Nanobody design against a bacterial DUF2203 domain-containing protein

The target was a DUF2203 domain-containing protein from bacteria, possibly a single domain of it.

Target sequence: MGELIQILQRKRFSLAEAESLLPVIRRITQEAVQDFLILEEKLKRHQHAPDQWKEIEEEIAGVLNHWSEKIFKLGCQPKGIWLVDFDNGKGYYCWRYGDEGIDYFHGYHEGFAGRTAIRR

Starting nanobody (numbered sequentially along the chain, like the target): QVQLQESGGGLVQAGGSLRLSCAASGSIILLFNIGWYRQAPGKQRELVAHSIPFGRPEYADSVKGRFTISRDNAKNTVYLQMNSLKPEDTAVYYCNADRSRRGGYTEEYWGQGTQVTVSS

Predicted starting complex, target first:
């Protein structure tokens, strides 16, 4: 367990390393987004009956957990739908589904909403 | 489109409690990442609590064990229960909601903020 914790703490990314993973991350996320959109449509059909959402919510949770596991295996941190953070030792490079590249950074305590453009 | 309205702020003595509410209209918040942020005068805005659909909440270290984020999906409302308040918790608190759309377009919404003042 100590060695595993050290491995996770050592997974820090340069911008180039984060960019090299992006094609895989984009594909994994696109697949999850497609599954999520189907379930979102199901939820909309039941929008006035929230007491009937349980099974749909469980399916949504399954999609999100599966996506999160794949992102974790790459050494990245899934931080919401569909956000991926890359720890660089000073904060996070961050990517959201729809970003063209790894163009943003935020500090460890600033959250996604505090992200700013890299070298603009 | 989506509107977020915070309420529940005010003046409270140290050690006291407040519950902030963020009521949403114009969309179902079940499908959004939701965050509470705060900003004290002269400081950068910081993440306080972050809730993803069906995931475990994340909290800033300074509020862990004292603050709890929760959702009431049927009322389309997110709450921040703040206990054991300290003068350093004094700030304007903002509700933030975001999601990625199909095709990568990002929706992000902020409330107008509610003042929390903790007196010693």
């Amino acid at each position: 367990m100590g060695e595993l914790i050290q491995i996770l703490q050592r997974k820090r990314f340069s911008l180039a390393e984060a960019e090299s993973l992006l094609p895989v991350i984009r594909r994994i996320t696109q697949e999850a987004v497609q599954d999520f959109l189907i379930l979102e449509e199901k939820l909309k059909r039941h929008q006035h009956a929230p007491d009937q959402w349980k099974e749909i919510e469980e399916e949504i949770a399954g999609v999100l957990n599966h996506w999160s596991e794949k992102i974790f295996k790459l050494g990245c941190q899934p931080k919401g739908i569909w956000l991926v953070d890359f720890d660089n030792g000073k904060g996070y490079y961050c990517w959201r589904y729809g970003d063209e590249g790894i163009d943003y950074f935020h500090g460890y305590h600033e959250g996604f909403a505090g992200r700013t453009a890299i070298r603009r | 489109q989506v509107q977020l309205q915070e309420s529940g702020g005010g003046l409270v003595q140290a050690g006291g409690s407040l519950r902030l509410s963020c009521a949403a209209s114009g969309s179902i918040i079940l499908l959004f990442n939701i965050g509470w942020y705060r900003q004290a005068p002269g400081k950068q805005r910081e993440l306080v609590a972050h809730s993803i659909p069906f995931g475990r909440p994340e909290y800033a270290d300074s509020v862990k064990g004292r603050f709890t984020i929760s959702r009431d999906n049927a009322k389309n409302t997110v709450y921040l229960q703040m206990n054991s308040l300290k003068p350093e918790d004094t700030a304007v608190y903002y509700c933030n909601a975001d999601r990625s759309r199909r095709g990568g377009y990002t929706e992000e919404y902020w409330g107008q903020g509610t003042q929390v003042t903790v007196s010693s």

All structures and effects on binding described here were computed from a model's assessment of the interface, and none was measured.

Trial 1. The swaps N33I in CDR1, P53Y in CDR2 and G104F in CDR3 together came out far behind the starting design in the prediction. Binder N33 had rested against target G80 and I81 and hydrogen-bonded to the I81 backbone, P53 had also leaned on I81, and G104 had only grazed target Y97 and G98. Isoleucine could not supply that side-chain hydrogen bond, and the aromatic rings added considerable bulk. The variant could not be placed reliably, and no single swap could be blamed.

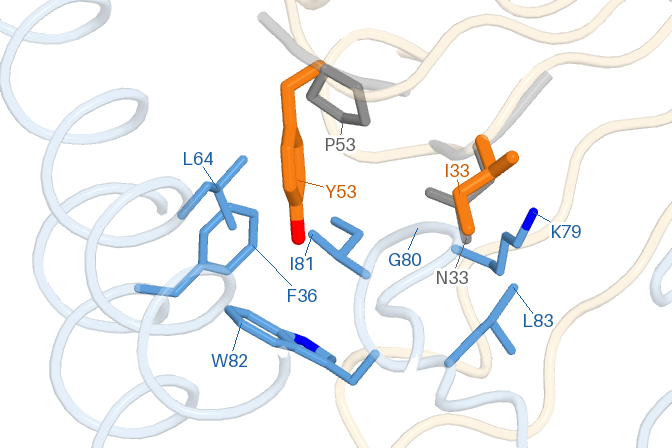
N33I and P53Y near target G80, I81 and W82, with the variant laid onto the earlier design's pose, old side chains in gray, new ones in orange and target residues in blue. Here and below, any dashes link polar atoms that lie close in one sampled model; a bond that most other predictions lack is treated as absent in the text.

Trial 2. With L30I in CDR1, I52K in CDR2 and N96Q in CDR3, computed binding went down relative to the starting design. Binder L30 had lain against target L43 and W53, I52 had covered target G80, and N96 had just reached target A113. The new pose was too uncertain to read. A lysine near target K79 might have been repelled, but that was not tested separately.

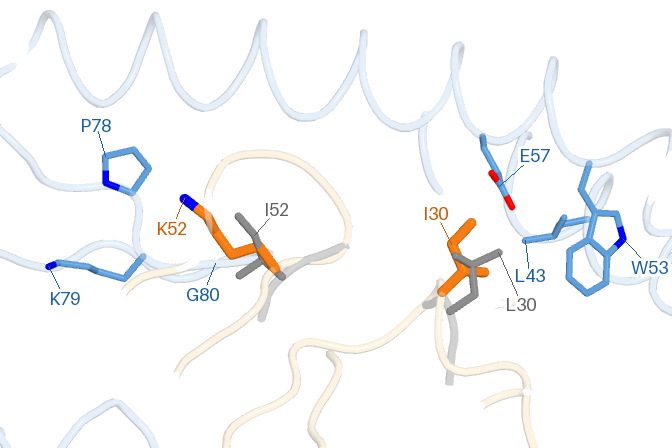
L30I and I52K, shown with target L43, W53, E57, K79 and G80.

Trial 3. N33P alone was predicted to weaken binding greatly, and the starting design remained the running best. The model found no trustworthy placement for the variant. Proline lacked the amide with which binder N33 had bonded to the backbone of target I81, and it could also have distorted the nanobody's own backbone. Either would have made it a poor partner for this exposed stretch of target main chain.

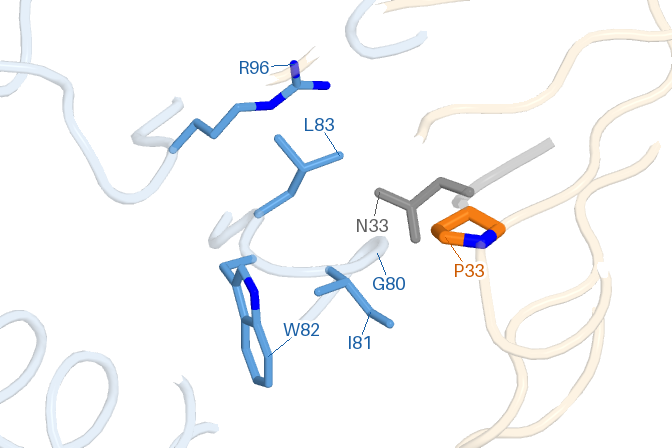
N33P beside target G80, I81 and W82.

Trial 4. L30R in CDR1 and G103S in CDR3 scored above the starting design, and the pair was carried forward as the running best. Binder R30 kept the leucine's contact with target L43, gave up the one with W53 and formed a salt bridge with E57. Arginine seemed suited to this helical surface because its long stem could lie against a hydrophobic residue while its tip reached an acid. Binder S103 settled against target Y97, where glycine had made no steady contact, while R102 lost its contact with target L37. Either swap could have contributed to the gain.

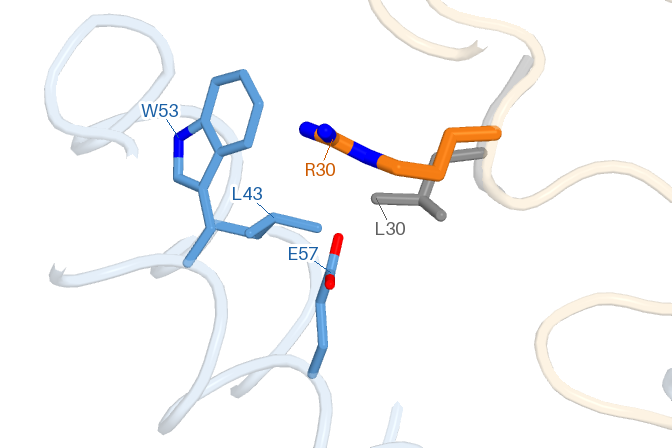
L30R among target L43, W53 and E57.

Trial 5. P53Q in CDR2 was far inferior to the running best by the score. Binder P53 had sat against target I81, and the glutamine variant gave no dependable pose. A flexible polar side chain was probably a poor replacement for a compact nonpolar ring next to isoleucine, and the proline may also have held CDR2 in shape.

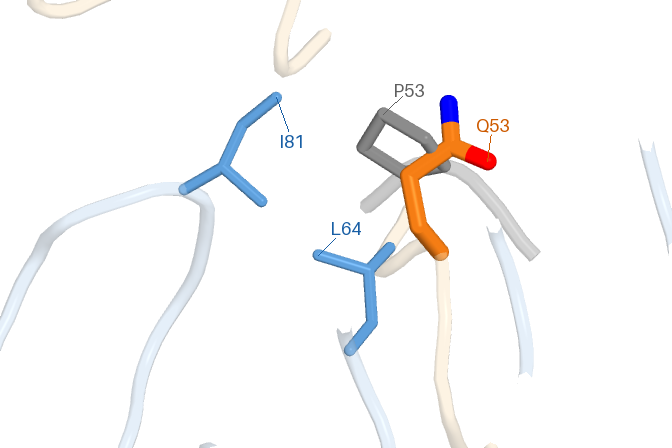
P53Q near target L64 and I81, with the variant laid onto the earlier design's pose.

Trial 6. Computed binding fell below that of the running best with R30V. Valine still touched target L43, but the salt bridge with E57 was gone. Elsewhere, binder R102 regained target L37 and S100 lost its close fit against target R96. Because S103 was present in both designs, this comparison suggested that the arginine's reach and charge had value of their own, beyond covering L43.

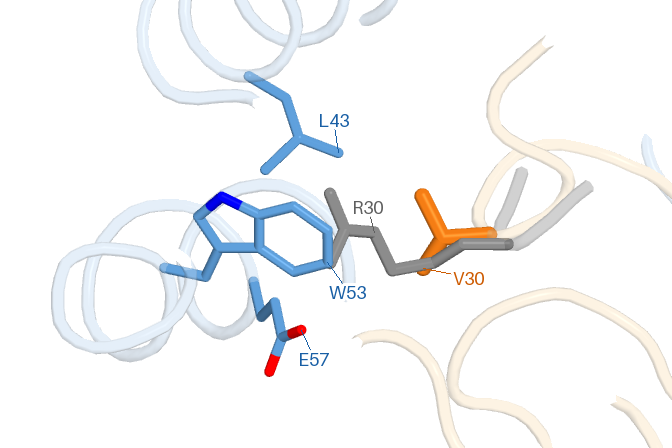
R30V with target L43, W53 and E57.

Trial 7. The single CDR2 swap F54I came out far behind the running best in the prediction. Binder F54 had spread across E57, I60 and A61 on a target helix, whereas the isoleucine variant could not be positioned with confidence. Both side chains were hydrophobic, so the difference probably lay in shape, with a broad, flat ring fitting the helix face better than a chain branched close to the backbone.

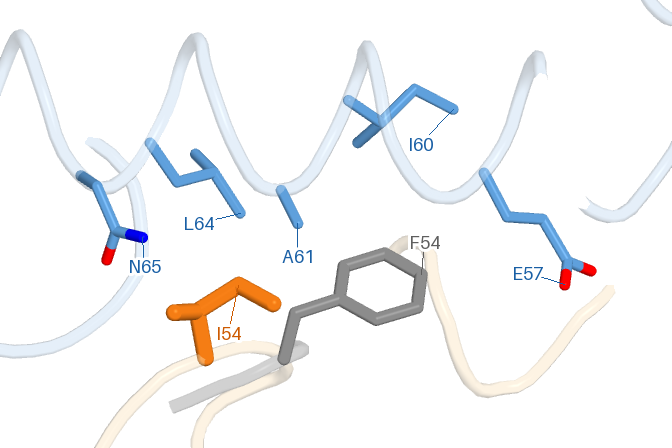
F54I facing target E57, I60, A61 and L64.

Trial 8. I28L in CDR1, F54S in CDR2 and D98Y in CDR3 were together predicted to weaken binding relative to the running best. Binder I28 had only brushed target Q47, and L28 made no lasting contact. S54 touched target L64 in place of the three helix residues under the phenylalanine. Y98 traded the aspartate's salt bridge with target R96 for a hydrogen bond to the K79 backbone and contacts with L83 and F112, and binder T106 gained a hydrogen bond to target R96. Losing the ring at 54 was a plausible cost, but the combination left it unknown whether Y98 helped or hurt.

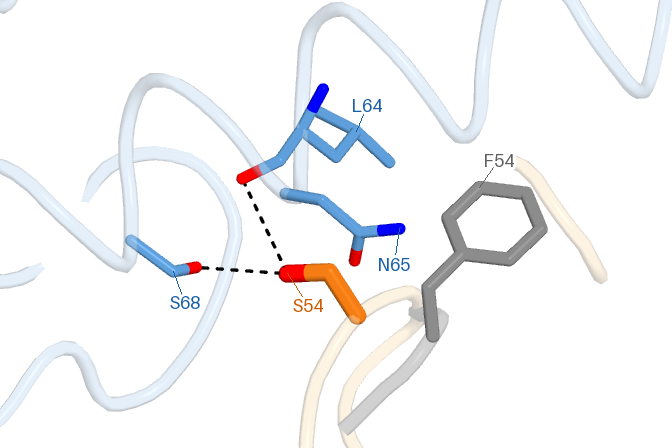
F54S near target L64, N65 and S68, with the old binder laid onto the new pose.

Trial 9. L31I, in CDR1, scored below the running best. Isoleucine met the same target residues as leucine, F36 and E40. Farther away, binder T106 gained a hydrogen bond to target R96, and S100 no longer nestled against that arginine. These contacts did not clearly explain the drop, though moving the branch closer to the backbone may have worsened the local fit.

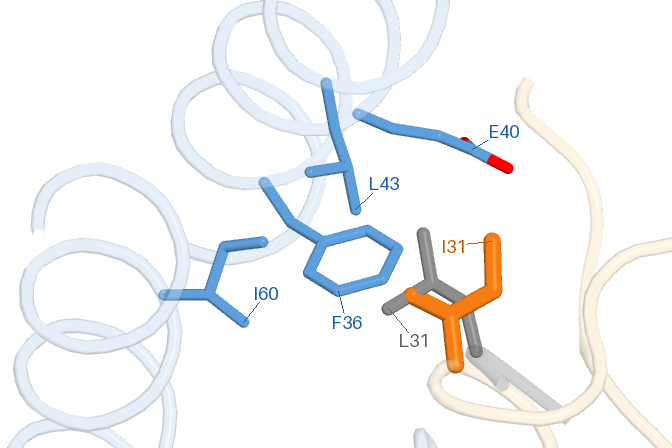
L31I among target F36, E40, L43 and I60.

Trial 10. Computed binding went up with D98L in CDR3, and this variant became the running best. Binder position 98 gave up its salt bridge with target R96 and instead lay against F112. Binder S100 gained a backbone-to-backbone hydrogen bond with target I81, and T106 exchanged its nonpolar contact with target R96 for a hydrogen bond. The bond from framework Y37 to the backbone of target A113 was lost. The result suggested that a nonpolar side chain beside F112 was worth more than the charge pair, perhaps because an aspartate had to shed water to sit there.

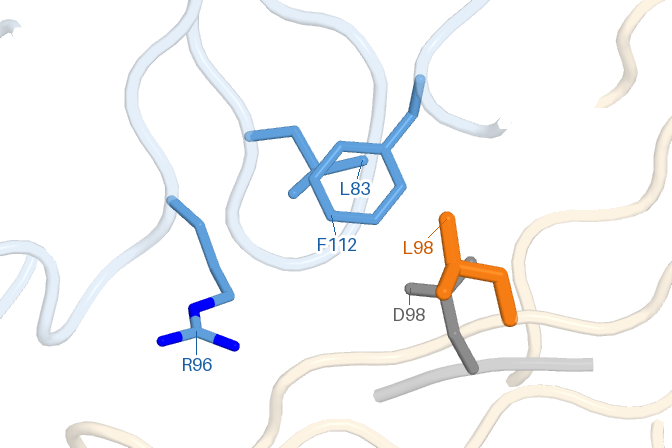
D98L with target L83, R96 and F112.

Trial 11. F54G in CDR2, with L98N and S103H in CDR3, was far inferior to the running best by the score. Before the swaps, binder F54 had covered target E57, I60 and A61, L98 had touched target F112, and S103 had touched target Y97. No reliable pose remained. Removing two hydrophobic contacts at once was a likely cause, although the effects of the three swaps could not be separated.

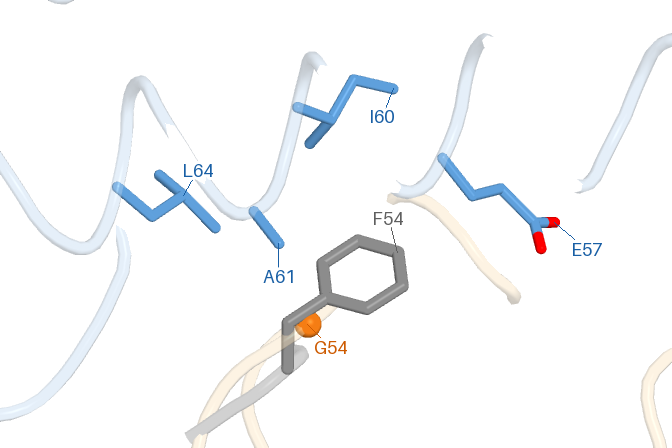
F54G opposite target E57, I60, A61 and L64.

Trial 12. The prediction put I52F far behind the running best. The larger CDR2 side chain touched target K79 as well as G80, but CDR3 suffered. Binder S100 lost its backbone hydrogen bond with target I81 and its snug contact with R96, and binder R101 lost a salt bridge with target E40. The ring may have been too bulky to lie over G80 without shifting the nanobody, so that one added local contact cost several distant ones.

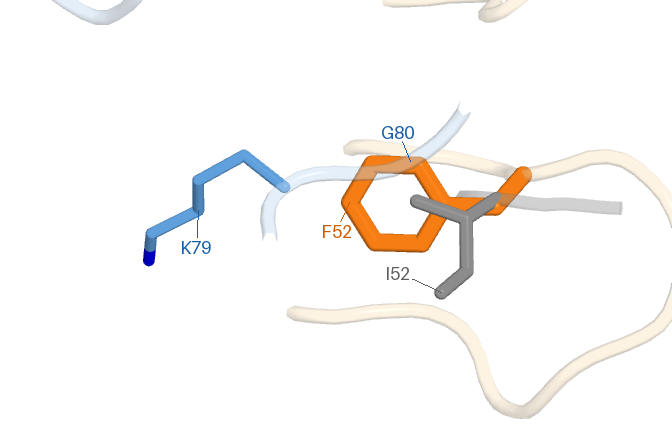
I52F beside target K79 and G80.

Trial 13. Y105E in CDR3 was predicted to strengthen binding, and it was kept in the new running best. Neither the tyrosine nor the glutamate made steady contact with the target. The only contact gained was a hydrogen bond from the backbone of binder S100 to target W82. Direct contacts at 105 therefore did not explain the gain, which may have come through the conformation or charge of the arginine-rich loop.

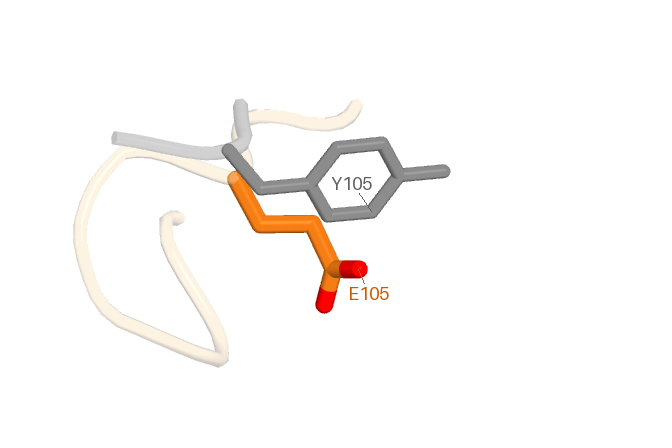
Y105E, with no target residue close enough to be drawn.

Trial 14. R102S in CDR3 scored about level with the running best and was not kept. Binder R102 had rested on target L37, while serine only skimmed V33, L37, E40 and Y97. Binder Y37 recovered its hydrogen bond to the target A113 backbone, I52 reached target K79, and S100 exchanged its hydrogen bond to target W82 for a nonpolar contact. Binder R101 lost its salt bridge with target E40, and S103 left target Y97. The gains and losses appeared to cancel, suggesting that the long side chain at 102 was dispensable.

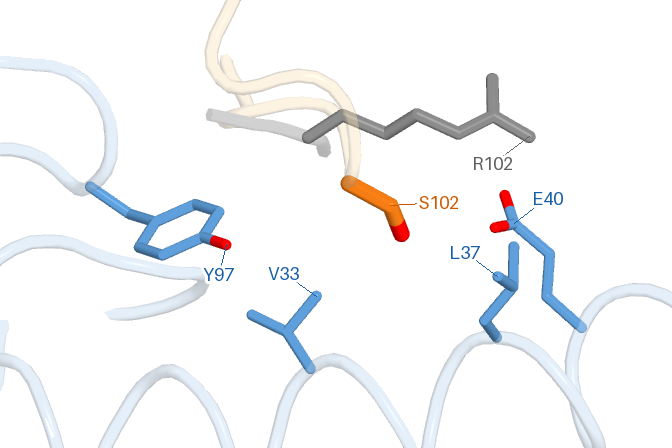
R102S near target V33, L37, E40 and Y97.

Trial 15. R102S, E105D and T106I, all in CDR3, together came out ahead in the prediction and were carried forward as the running best. Binder S102 kept contact with target L37, and D105 lightly touched target R96. I106 replaced the threonine's hydrogen bond to R96 with nonpolar contacts to both R96 and F112. Binder Y37, I52 and S100 made the same gains as in trial 14, and R101 again lost its salt bridge, while S100 also lost its hydrogen bond to target W82 and its close fit against R96. Since R102S alone had been neutral, the added coverage from I106 was an attractive explanation, but D105 or the combination could also have been responsible.

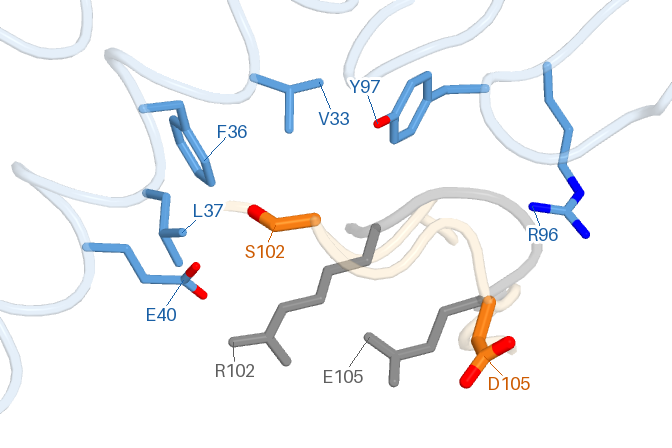
R102S and E105D, shown with target V33, L37, E40, R96 and Y97.

Trial 16. With I106D, computed binding dropped far below that of the running best. Aspartate stayed against target R96 and formed a salt bridge with it, but no longer touched F112. Binder L98 picked up target L83, while binder L31, Y37 and I52 lost contacts with target I60, G111 and K79, respectively. As at position 98, a hydrophobic side chain reaching F112 seemed to suit this patch better than an acid paired with R96.

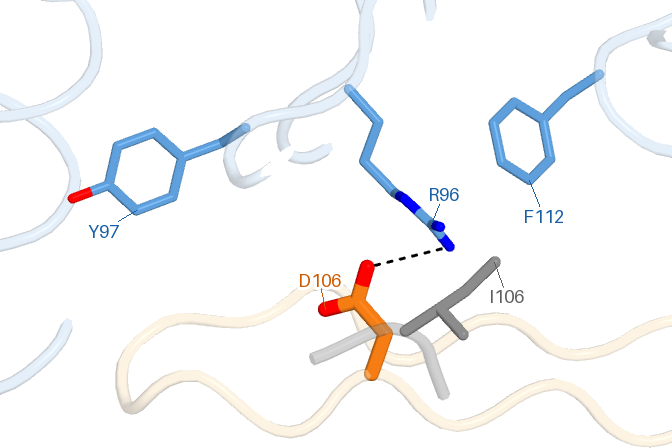
I106D with target R96, Y97 and F112.

The best design overall came from trial 15 and carried L30R, D98L, R102S, G103S, Y105D and T106I. It scored far above the starting nanobody, and its interface was predicted with confidence.

Final sequence: QVQLQESGGGLVQAGGSLRLSCAASGSIIRLFNIGWYRQAPGKQRELVAHSIPFGRPEYADSVKGRFTISRDNAKNTVYLQMNSLKPEDTAVYYCNALRSRSSGDIEEYWGQGTQVTVSS

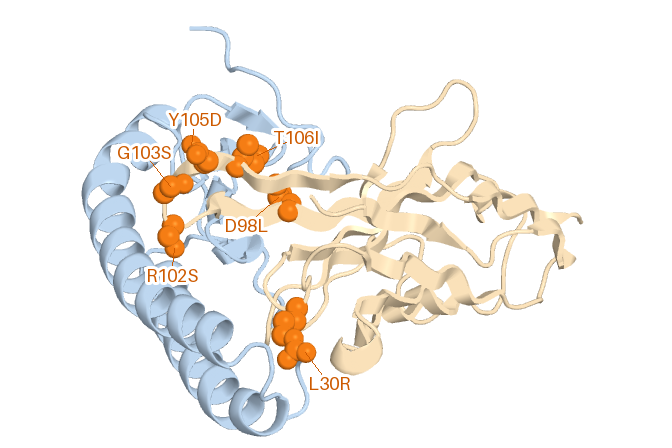
The whole final complex, with the target in pale blue, the binder in pale orange and the side chains that differ from the start as orange spheres.

On the target's helices, the predictions favored a long, positively charged side chain at binder position 30 to pair with E57, leucine at 31 against F36 and I60, and an aromatic ring at 54 across E57, I60, A61 and L64. Along target K79 to I81, they favored keeping binder N33 for its hydrogen bond to the backbone, with compact nonpolar residues at 52 and 53. Around target R96 and F112, they favored aliphatic side chains at binder 98 and 106. Serine sufficed at 102, and an acid was preferred to tyrosine at 105, though the reason was unclear.

The final model also held contacts from binder positions that were never swapped. E58 and R99 formed salt bridges with target K79 and E40, and S100 hydrogen-bonded to target I81, R96 and Y97. Framework residues Y37, L47 and W110 met the target loop from H109 to A113.

The predictions argued against valine at binder position 30, isoleucine at 31 or 54, proline at 33, phenylalanine at 52 and glutamine at 53. They also disfavored aspartate at 98 or 106, where a salt bridge with target R96 came in place of hydrophobic contact with F112.